# Designing a minibinder against a WXG100 protein

The target is a WXG100 family type VII secretion protein from Micrococcaceae, or possibly one domain of it.

Target sequence: MAIWGADVEQLRTLGSKLQAGAGEIEQQRSNLSRVLDSTNWEGPDATHFRGEWSGTHTAALNQVIQALKDAGQKATKNANEQDQASR

The site is mostly helical, with some loop residues, and mixes aliphatic, aromatic and charged side chains. The binder has 92 residues.

Starting binder: DKDRDEKEEKREEDREKIAEALIELVPQLDEIAVFARILNGIGDDNGEEADAEQEEEKEGASEKNYDIDDIRKSLTKFIERFKEKRRDPDVS

Backbone model:
């Protein structure tokens, strides 16, 4: 609001973009996990990366994905409420 | 030479698949980081949650919740390692 005024359409668009972006990241996370599972990449570097991916990076990405989905829903909800109030 | 070429070619193909998946993910993290910063500003202005939860949740976390930049830097470093490895097949 203070950043770009009270443009309800921009707030609604932001909410949609956040949810779409979270979905894309979710797909890419799943795609990388599938590629790691289906490839014959081995060795010390592979073992290290697979461990970091499945243990640390996947968990952090899941938290980001959920936060973006939640924030996008709140942005859309707030835009709808402002539109209703500003009739 | 031929036998080594076949095995190395398969390993390169697998590494390329991983690198391509990483290359697709990293730019999306950059966009998400920008959106997350904008969202934090909007959430603080609009949300009642900022009054109640902002102070309470920071007490326990050693980090802000999630750091997209740390994830991006870690993945980018792995992508660069894949691109540098084409000269040392035995090291990987």
């Amino acid at each position: 609001m203070a950043i770009w005024g009270a443009d309800v359409e921009q707030l609604r668009t932001l909410g949609s973009k956040l949810q779409a972006g979270a979905g894309e990241i979710e797909q890419q996370r799943s795609n990388l996990s599938r590629v790691l599972d289906s490839t014959n990449w081995e060795g010390p570097d592979a073992t290290h990366f697979r461990g970091e991916w499945s243990g640390t990076h996947t968990a952090a990405l899941n938290q980001v994905i959920q936060a973006l989905k939640d924030a996008g829903q709140k942005a859309t909800k707030n835009a709808n409420e402002q539109d209703q109030a500003s009739r | 030479d031929k036998d080594r070429d076949e095995k190395e070619e398969k390993r390169e193909e697998d590494r390329e698949k991983i690198a391509e998946a990483l290359i697709e993910l990293v730019p999306q993290l950059d966009e998400i980081a920008v959106f997350a910063r904008i969202l934090n500003g909007i959430g603080d202005d609009n949300g009642e949650e900022a009054d109640a939860e902002q102070e309470e949740e920071k007490e326990g976390a050693s980090e802000k919740n999630y750091d997209i930049d740390d994830i991006r830097k870690s993945l980018t470093k792995f992508i660069e390692r894949f691109k540098e490895k084409r000269r040392d097949p035995d090291v990987s």

None of these binders has been made or tested; all structures and binding effects are predictions. Each step makes substitutions in the parent sequence, the best binder so far, and is compared with it.

## Step 1: Valine in place of Ile18

Q: The starting binder has no reliable pose, so its contacts are unknown. What does shortening Ile18, in its first helix, do?

A: Predicted binding is unchanged, and the parent sequence stays. Removing one carbon leaves the pose uncertain.

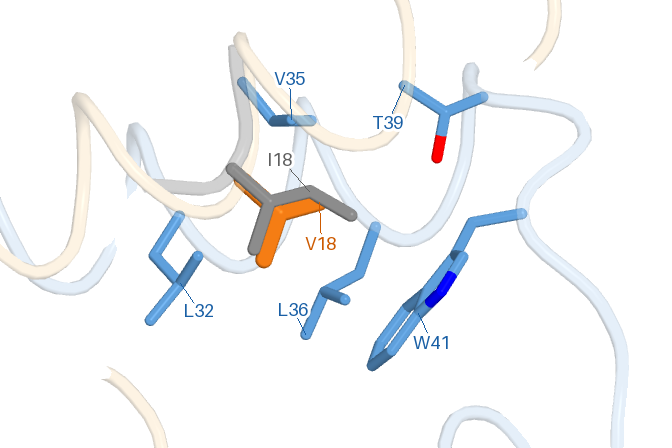
Valine in place of Ile18 near target Leu32, Leu36 and Trp41, with the old side chain gray, the new one orange and target residues blue. Here and below, any dashes link polar atoms that lie close in one sampled model; the text follows the consensus of the predictions, so the two can differ.

## Step 2: Tyrosines at 14, 25 and 82, lysine at 28

Q: What about tyrosine in place of Asp14, Leu25 and Phe82, plus lysine in place of Gln28, all helical residues without known contacts?

A: Predicted binding is weaker, and the set is dropped. With no dependable pose, the cause cannot be traced.

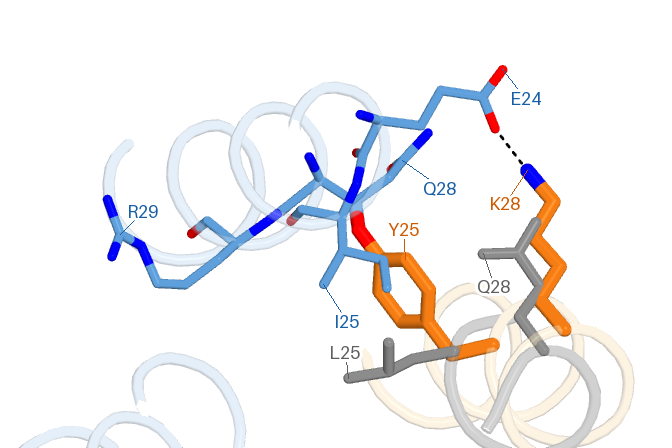
Tyrosine in place of Leu25 and lysine in place of Gln28 near target Glu24, Ile25 and Gln28, with the old binder overlaid on the new pose.

## Step 3: Leucine in place of Ile42

Q: Binder Ile42 lies in a loop, with no known partner. Does moving its branch point matter?

A: Predicted binding stays about the same and the pose remains unresolved. Isoleucine is retained.

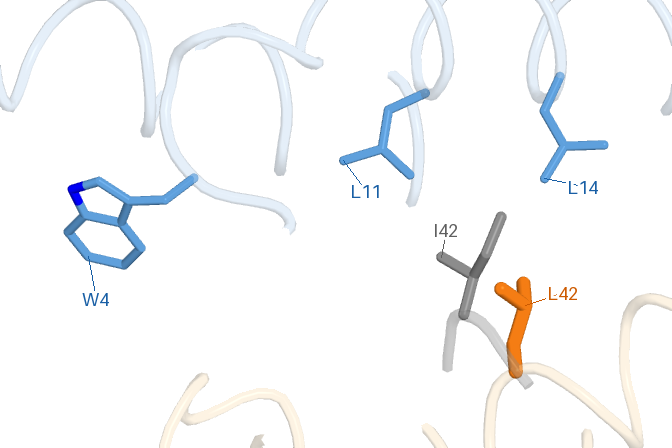
Leucine in place of Ile42 near target Trp4, Leu11 and Leu14.

## Step 4: Valine in place of Ile71

Q: How does the binder respond to a smaller side chain at Ile71, a second-helix residue also without assigned contacts?

A: Valine leaves predicted binding unchanged and is not kept. There is still no trustworthy interface to interpret.

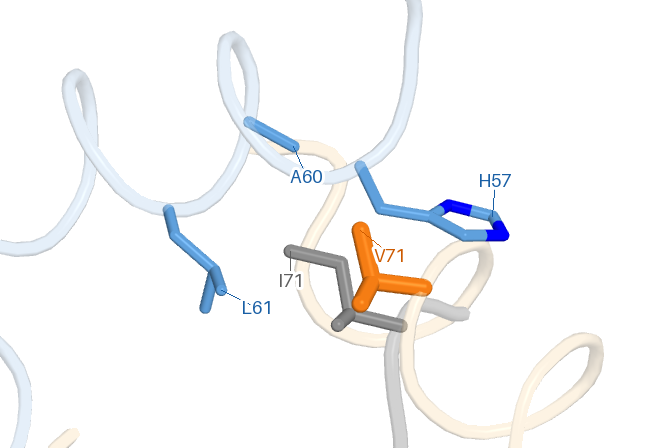
Valine in place of Ile71 near target His57, Ala60 and Leu61.

## Step 5: Arginines at 45 and 49, alanines at 71 and 75

Q: What follows from arginine in place of the binder's loop residues Asp45 and Glu49, and alanine in place of helical Ile71 and Leu75, none with known contacts?

A: The set is predicted to impair binding and is discarded. Reversed charges or lost hydrophobic bulk could be responsible, but no clear pose emerges to help decide.

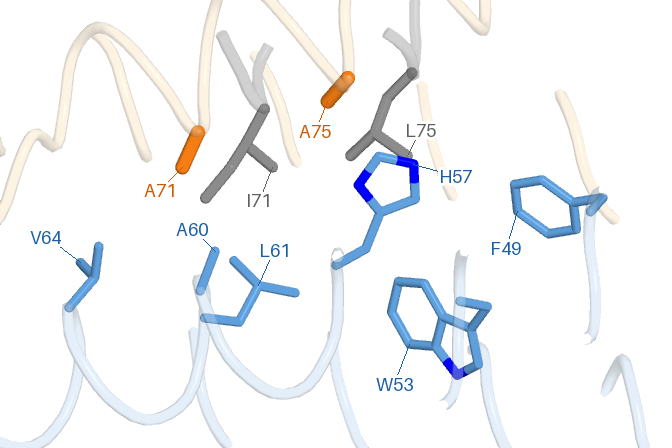
Alanine in place of Ile71 and Leu75 near target Phe49, Trp53, His57 and Leu61.

## Step 6: Lysine at 28, isoleucine at 64, arginine at 78

Q: What happens with lysine in place of Gln28, isoleucine in place of Lys64 and arginine in place of Phe78, three helical positions without established partners?

A: Predicted binding is far stronger, and this becomes the parent sequence, now with a well-defined pose. Binder Lys28 forms a salt bridge with target Glu24, and Ile64 packs against target Ala67 and Leu68. Binder Arg78 pairs with target Asp45 and lies against target Phe49.

Each suits its surroundings: positive charges meet acids, and a hydrocarbon side chain meets a nonpolar patch. None can take sole credit, and Lys28 also appears in the weaker design of step 2.

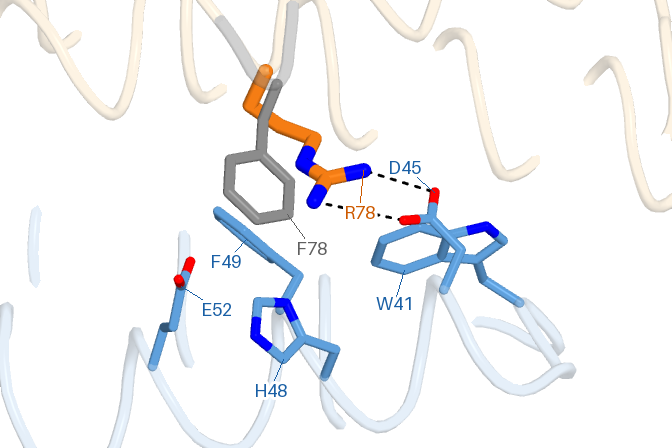
Arginine in place of Phe78 near target Trp41, Asp45 and Phe49.

## Step 7: Histidine in place of Lys85

Q: Lys85, in the binder's second helix, forms a salt bridge with target Asp45. What does histidine do there?

A: Predicted binding is unchanged, so lysine stays. His85 has no lasting contact, while binder Ile32 picks up target Leu18. The lost bridge may be dispensable, perhaps because binder Arg78 already engages that acid.

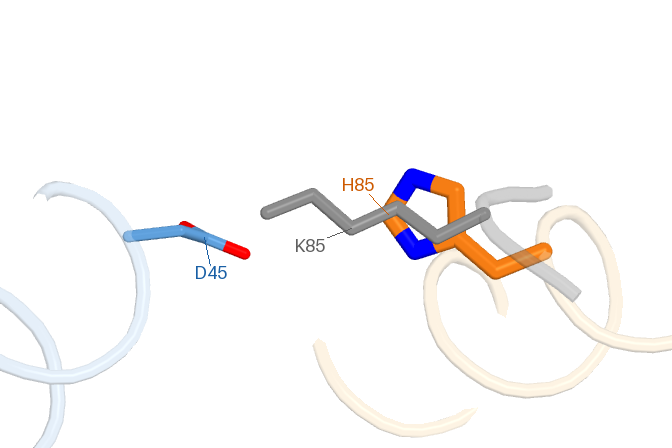
Histidine in place of Lys85 near target Asp45.

## Step 8: Leucine in place of Ala61

Q: Ala61, in the binder's second helix, makes no consistent target contact. What comes of a larger side chain?

A: Predicted binding is improved, and Leu61 joins the parent sequence. It only grazes target Ala71, and binder Ile32 gains a contact with target Leu18. That same gain accompanies no improvement in step 7, so the contacts leave this result largely unexplained.

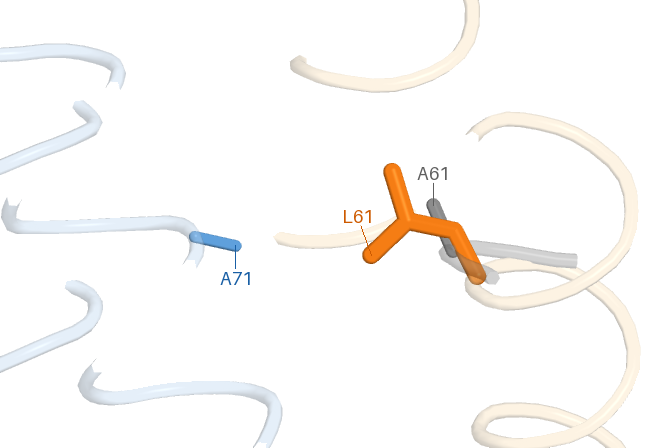
Leucine in place of Ala61 near target Ala71.

## Step 9: Leucine at 15, alanine at 25, glutamate at 78

Q: Binder Arg15 touches target Trp41, Leu25 touches target Gln28 and Trp53, and Arg78 meets target Trp41, Phe49 and Asp45. What about leucine in place of Arg15, alanine in place of Leu25 and glutamate in place of Arg78?

A: Predicted binding is much weaker, the pose becomes uncertain, and the set is rejected. Glutamate would plausibly repel target Asp45, and the shorter side chains may cover the target's tryptophans less well. These effects cannot be separated here.

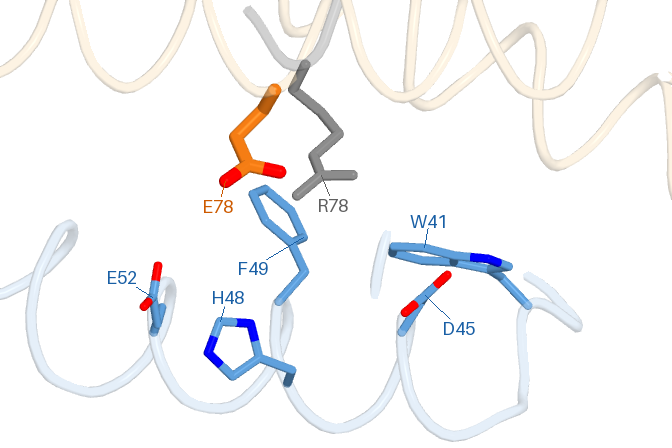
Glutamate in place of Arg78 near target Trp41, Asp45 and Phe49.

## Step 10: Isoleucine in place of Asn46

Q: Binder Asn46, in the loop, just brushes target Asp7. Does a nonpolar side chain change anything?

A: Predicted binding holds level, and asparagine remains. Ile46 finds no steady partner, suggesting a peripheral position.

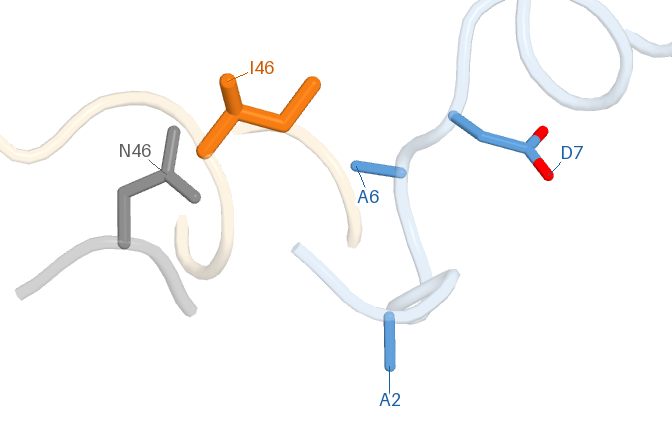
Isoleucine in place of Asn46 near target Ala2, Ala6 and Asp7.

## Step 11: Leucine in place of Phe35

Q: Phe35, in the binder's first helix, rests on target Leu14, Lys17 and Leu18. What if its ring is replaced?

A: Predicted binding is unchanged, and the parent sequence keeps phenylalanine. Leu35 reaches the same three residues, though binder Ile42 loses target Leu14. Nonpolar bulk seems sufficient here, aromatic or not.

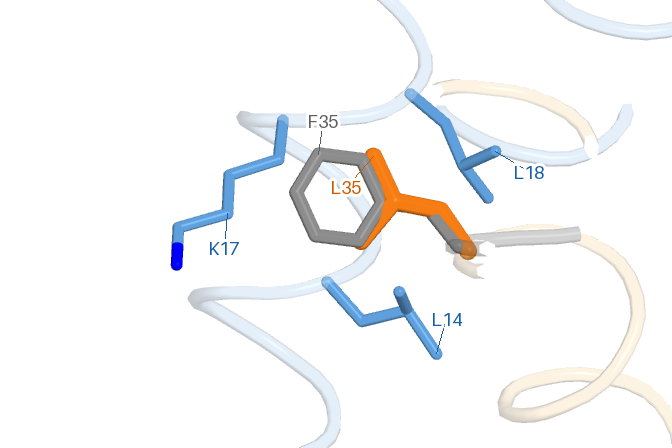
Leucine in place of Phe35 near target Leu14, Lys17 and Leu18.

## Step 12: Leucine in place of Glu57

Q: Glu57, in the binder's second helix, packs against target Lys74 and forms a salt bridge with it. How does an uncharged side chain fare?

A: Leucine is predicted to improve binding and is carried forward. It packs against target Ala71 and Ala75, while binder Glu56 takes over the bridge to target Lys74 and binder Gln54 reaches target Trp4. Leucine probably suits the nonpolar alanine surface, with the charge pairing preserved next door.

There are apparent costs. Binder Glu53 approaches the like-charged target Glu81, Lys28 stops packing against target Glu24, and Ile32 and Phe35 lose target Leu18.

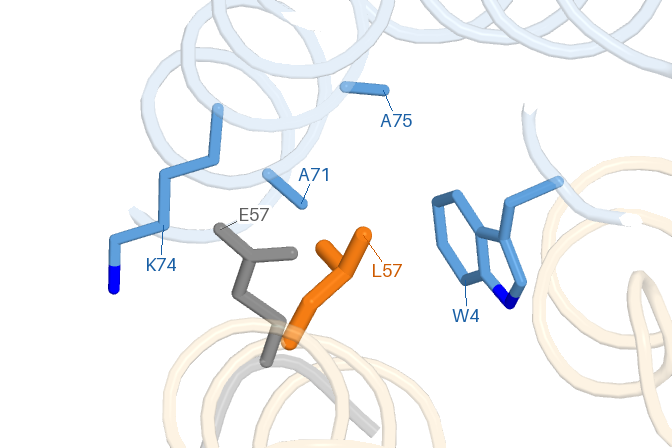
Leucine in place of Glu57 near target Ala71, Lys74 and Ala75, with the old binder overlaid on the new pose.

## Step 13: Leucines at 14 and 64, methionine at 42, tryptophan at 68

Q: Binder Asp14 touches target Thr39 and hydrogen-bonds to the backbone of target Asn40. Binder Ile42 contacts target Asp7, Gln10 and Leu11; Ile64, target Ala67 and Leu68; and Ile68, target Val64. What follows from leucine in place of Asp14 and Ile64, methionine in place of Ile42 and tryptophan in place of Ile68?

A: Predicted binding is sharply reduced, no reliable pose survives, and the parent sequence stands. Leucine's side chain cannot make aspartate's hydrogen bond, and tryptophan may crowd target Val64, but any of the four could contribute.

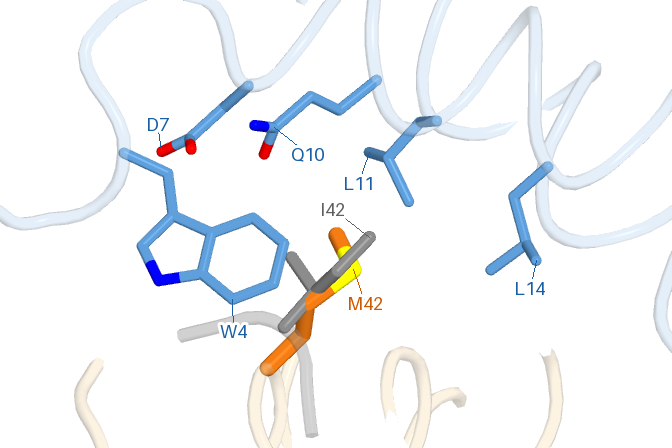
Methionine in place of Ile42 near target Asp7, Gln10 and Leu11.

## Step 14: Threonine at 32, leucine at 71, phenylalanine at 75, glutamine at 85

Q: Binder Ile32 contacts target Gly21, Ile25 and Leu68, and Ile71 contacts target Ala60 and Leu61. Binder Leu75 rests on target Phe49, and Lys85 now only skims target Asp45. What about threonine in place of Ile32, leucine in place of Ile71, phenylalanine in place of Leu75 and glutamine in place of Lys85?

A: Predicted binding is stronger, and all four enter the parent sequence. Binder Thr32 and Leu71 keep their predecessors' partners. Phe75 trades target Phe49 for target Trp53, His57 and Leu61, and Gln85 hydrogen-bonds to target Asp45. Elsewhere, binder Lys28 and Leu57 gain packing against target Glu24 and Lys74, respectively, while binder Ser74 loses a hydrogen bond to target His57.

Broader aromatic packing and the new hydrogen bond are plausible reasons, though neither is isolated.

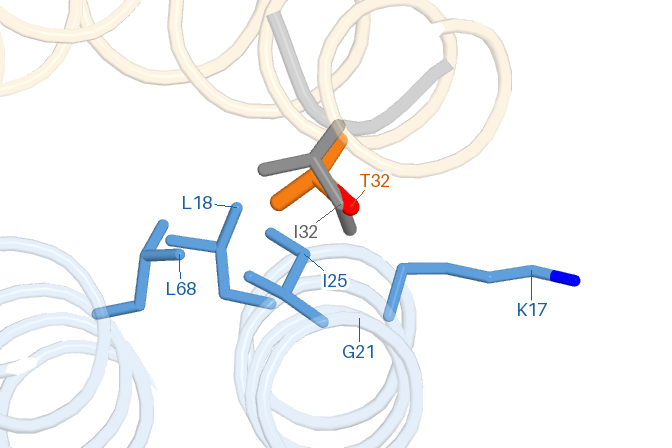
Threonine in place of Ile32 near target Gly21, Ile25 and Leu68.

## Step 15: Proline in place of Ala52

Q: Ala52, in the binder's second helix, has no regular target contact. What does proline do?

A: Predicted binding is unchanged, and alanine stays. Proline makes no steady contact either. It often disrupts helices, but this position may lie early enough in the helix to tolerate it.

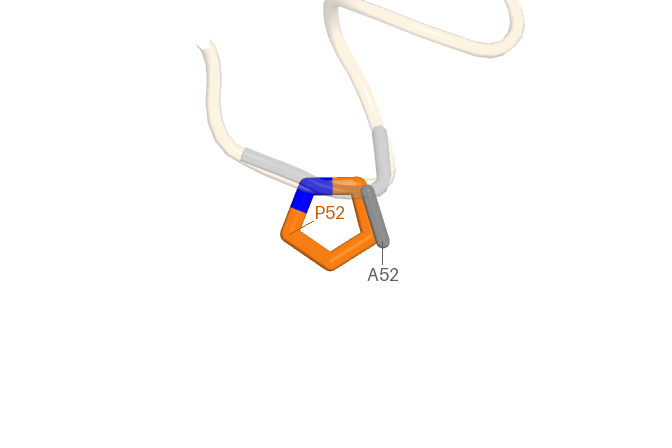
Proline in place of Ala52, with no target residue close enough to draw.

## Step 16: Methionine in place of Leu39

Q: Leu39, in the binder's first helix, touches target Trp4, Leu14 and Ala75. How does a more flexible side chain compare?

A: Predicted binding is about equal, so leucine remains. Met39 keeps target Leu14 and Ala75 and exchanges Trp4 for Leu11 and Leu18. Binder Ile42 shifts from target Trp4 and Ala6 to Asp7 and Leu11, binder Gln54 loses target Trp4, and binder Leu57 gains target Ala75. The gains and losses may simply cancel.

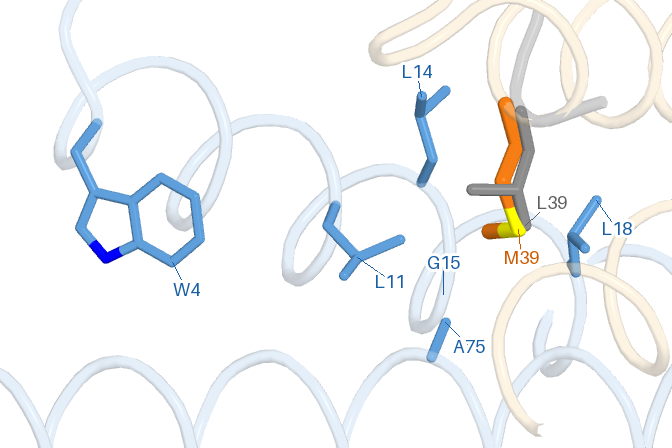
Methionine in place of Leu39 near target Trp4, Leu11, Leu14 and Leu18.

## What the predictions favor

The best design comes from step 14 and carries the substitutions of steps 6, 8, 12 and 14. Its predicted binding is far stronger than the starting binder's, with a confidently modelled interface.

Final binder: DKDRDEKEEKREEDREKIAEALIELVPKLDETAVFARILNGIGDDNGEEADAEQEELKEGLSEINYDIDDLRKSFTKRIERFKEQRRDPDVS

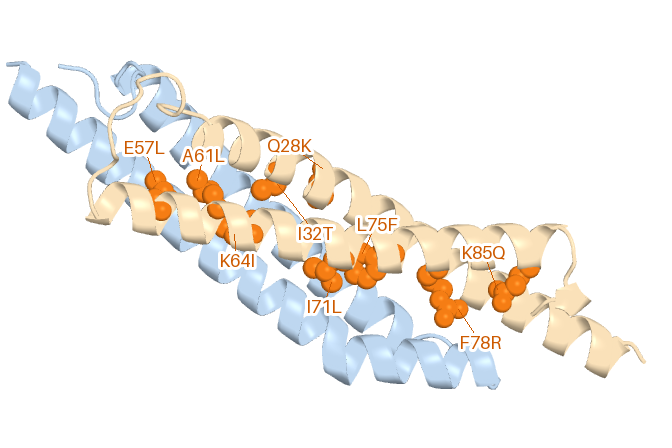
The final complex, with the target pale blue, the binder pale orange and side chains that differ from the start as orange spheres.

The predictions favor nonpolar side chains along both binder helices. On the first, Ile18 covers target Leu36 and Trp41, Leu25 meets target Trp53, and Phe35 and Leu39 cover target Leu14, with leucine tolerated at 35 and methionine at 39. On the second, Leu57 meets target Trp4, Ala71 and Lys74, while Ile64, Ile68, Leu71 and Phe75 follow the target helix from Leu68 back to Trp53. Only the leucines at 57 and 61 improve predicted binding as single substitutions.

Polar partners complete the modelled interface. Binder Arg78, Arg81 and Gln85 surround target Asp45, Asp14 bonds to the backbone of target Asn40, and Glu53 and Glu56 pair with target Lys77 and Lys74, respectively.

The predictions argue against an acid at binder position 78, loss of Asp14, alanine at 25, 71 or 75, and tryptophan at 68. Each caution comes from a group of substitutions, so the individual culprits remain uncertain.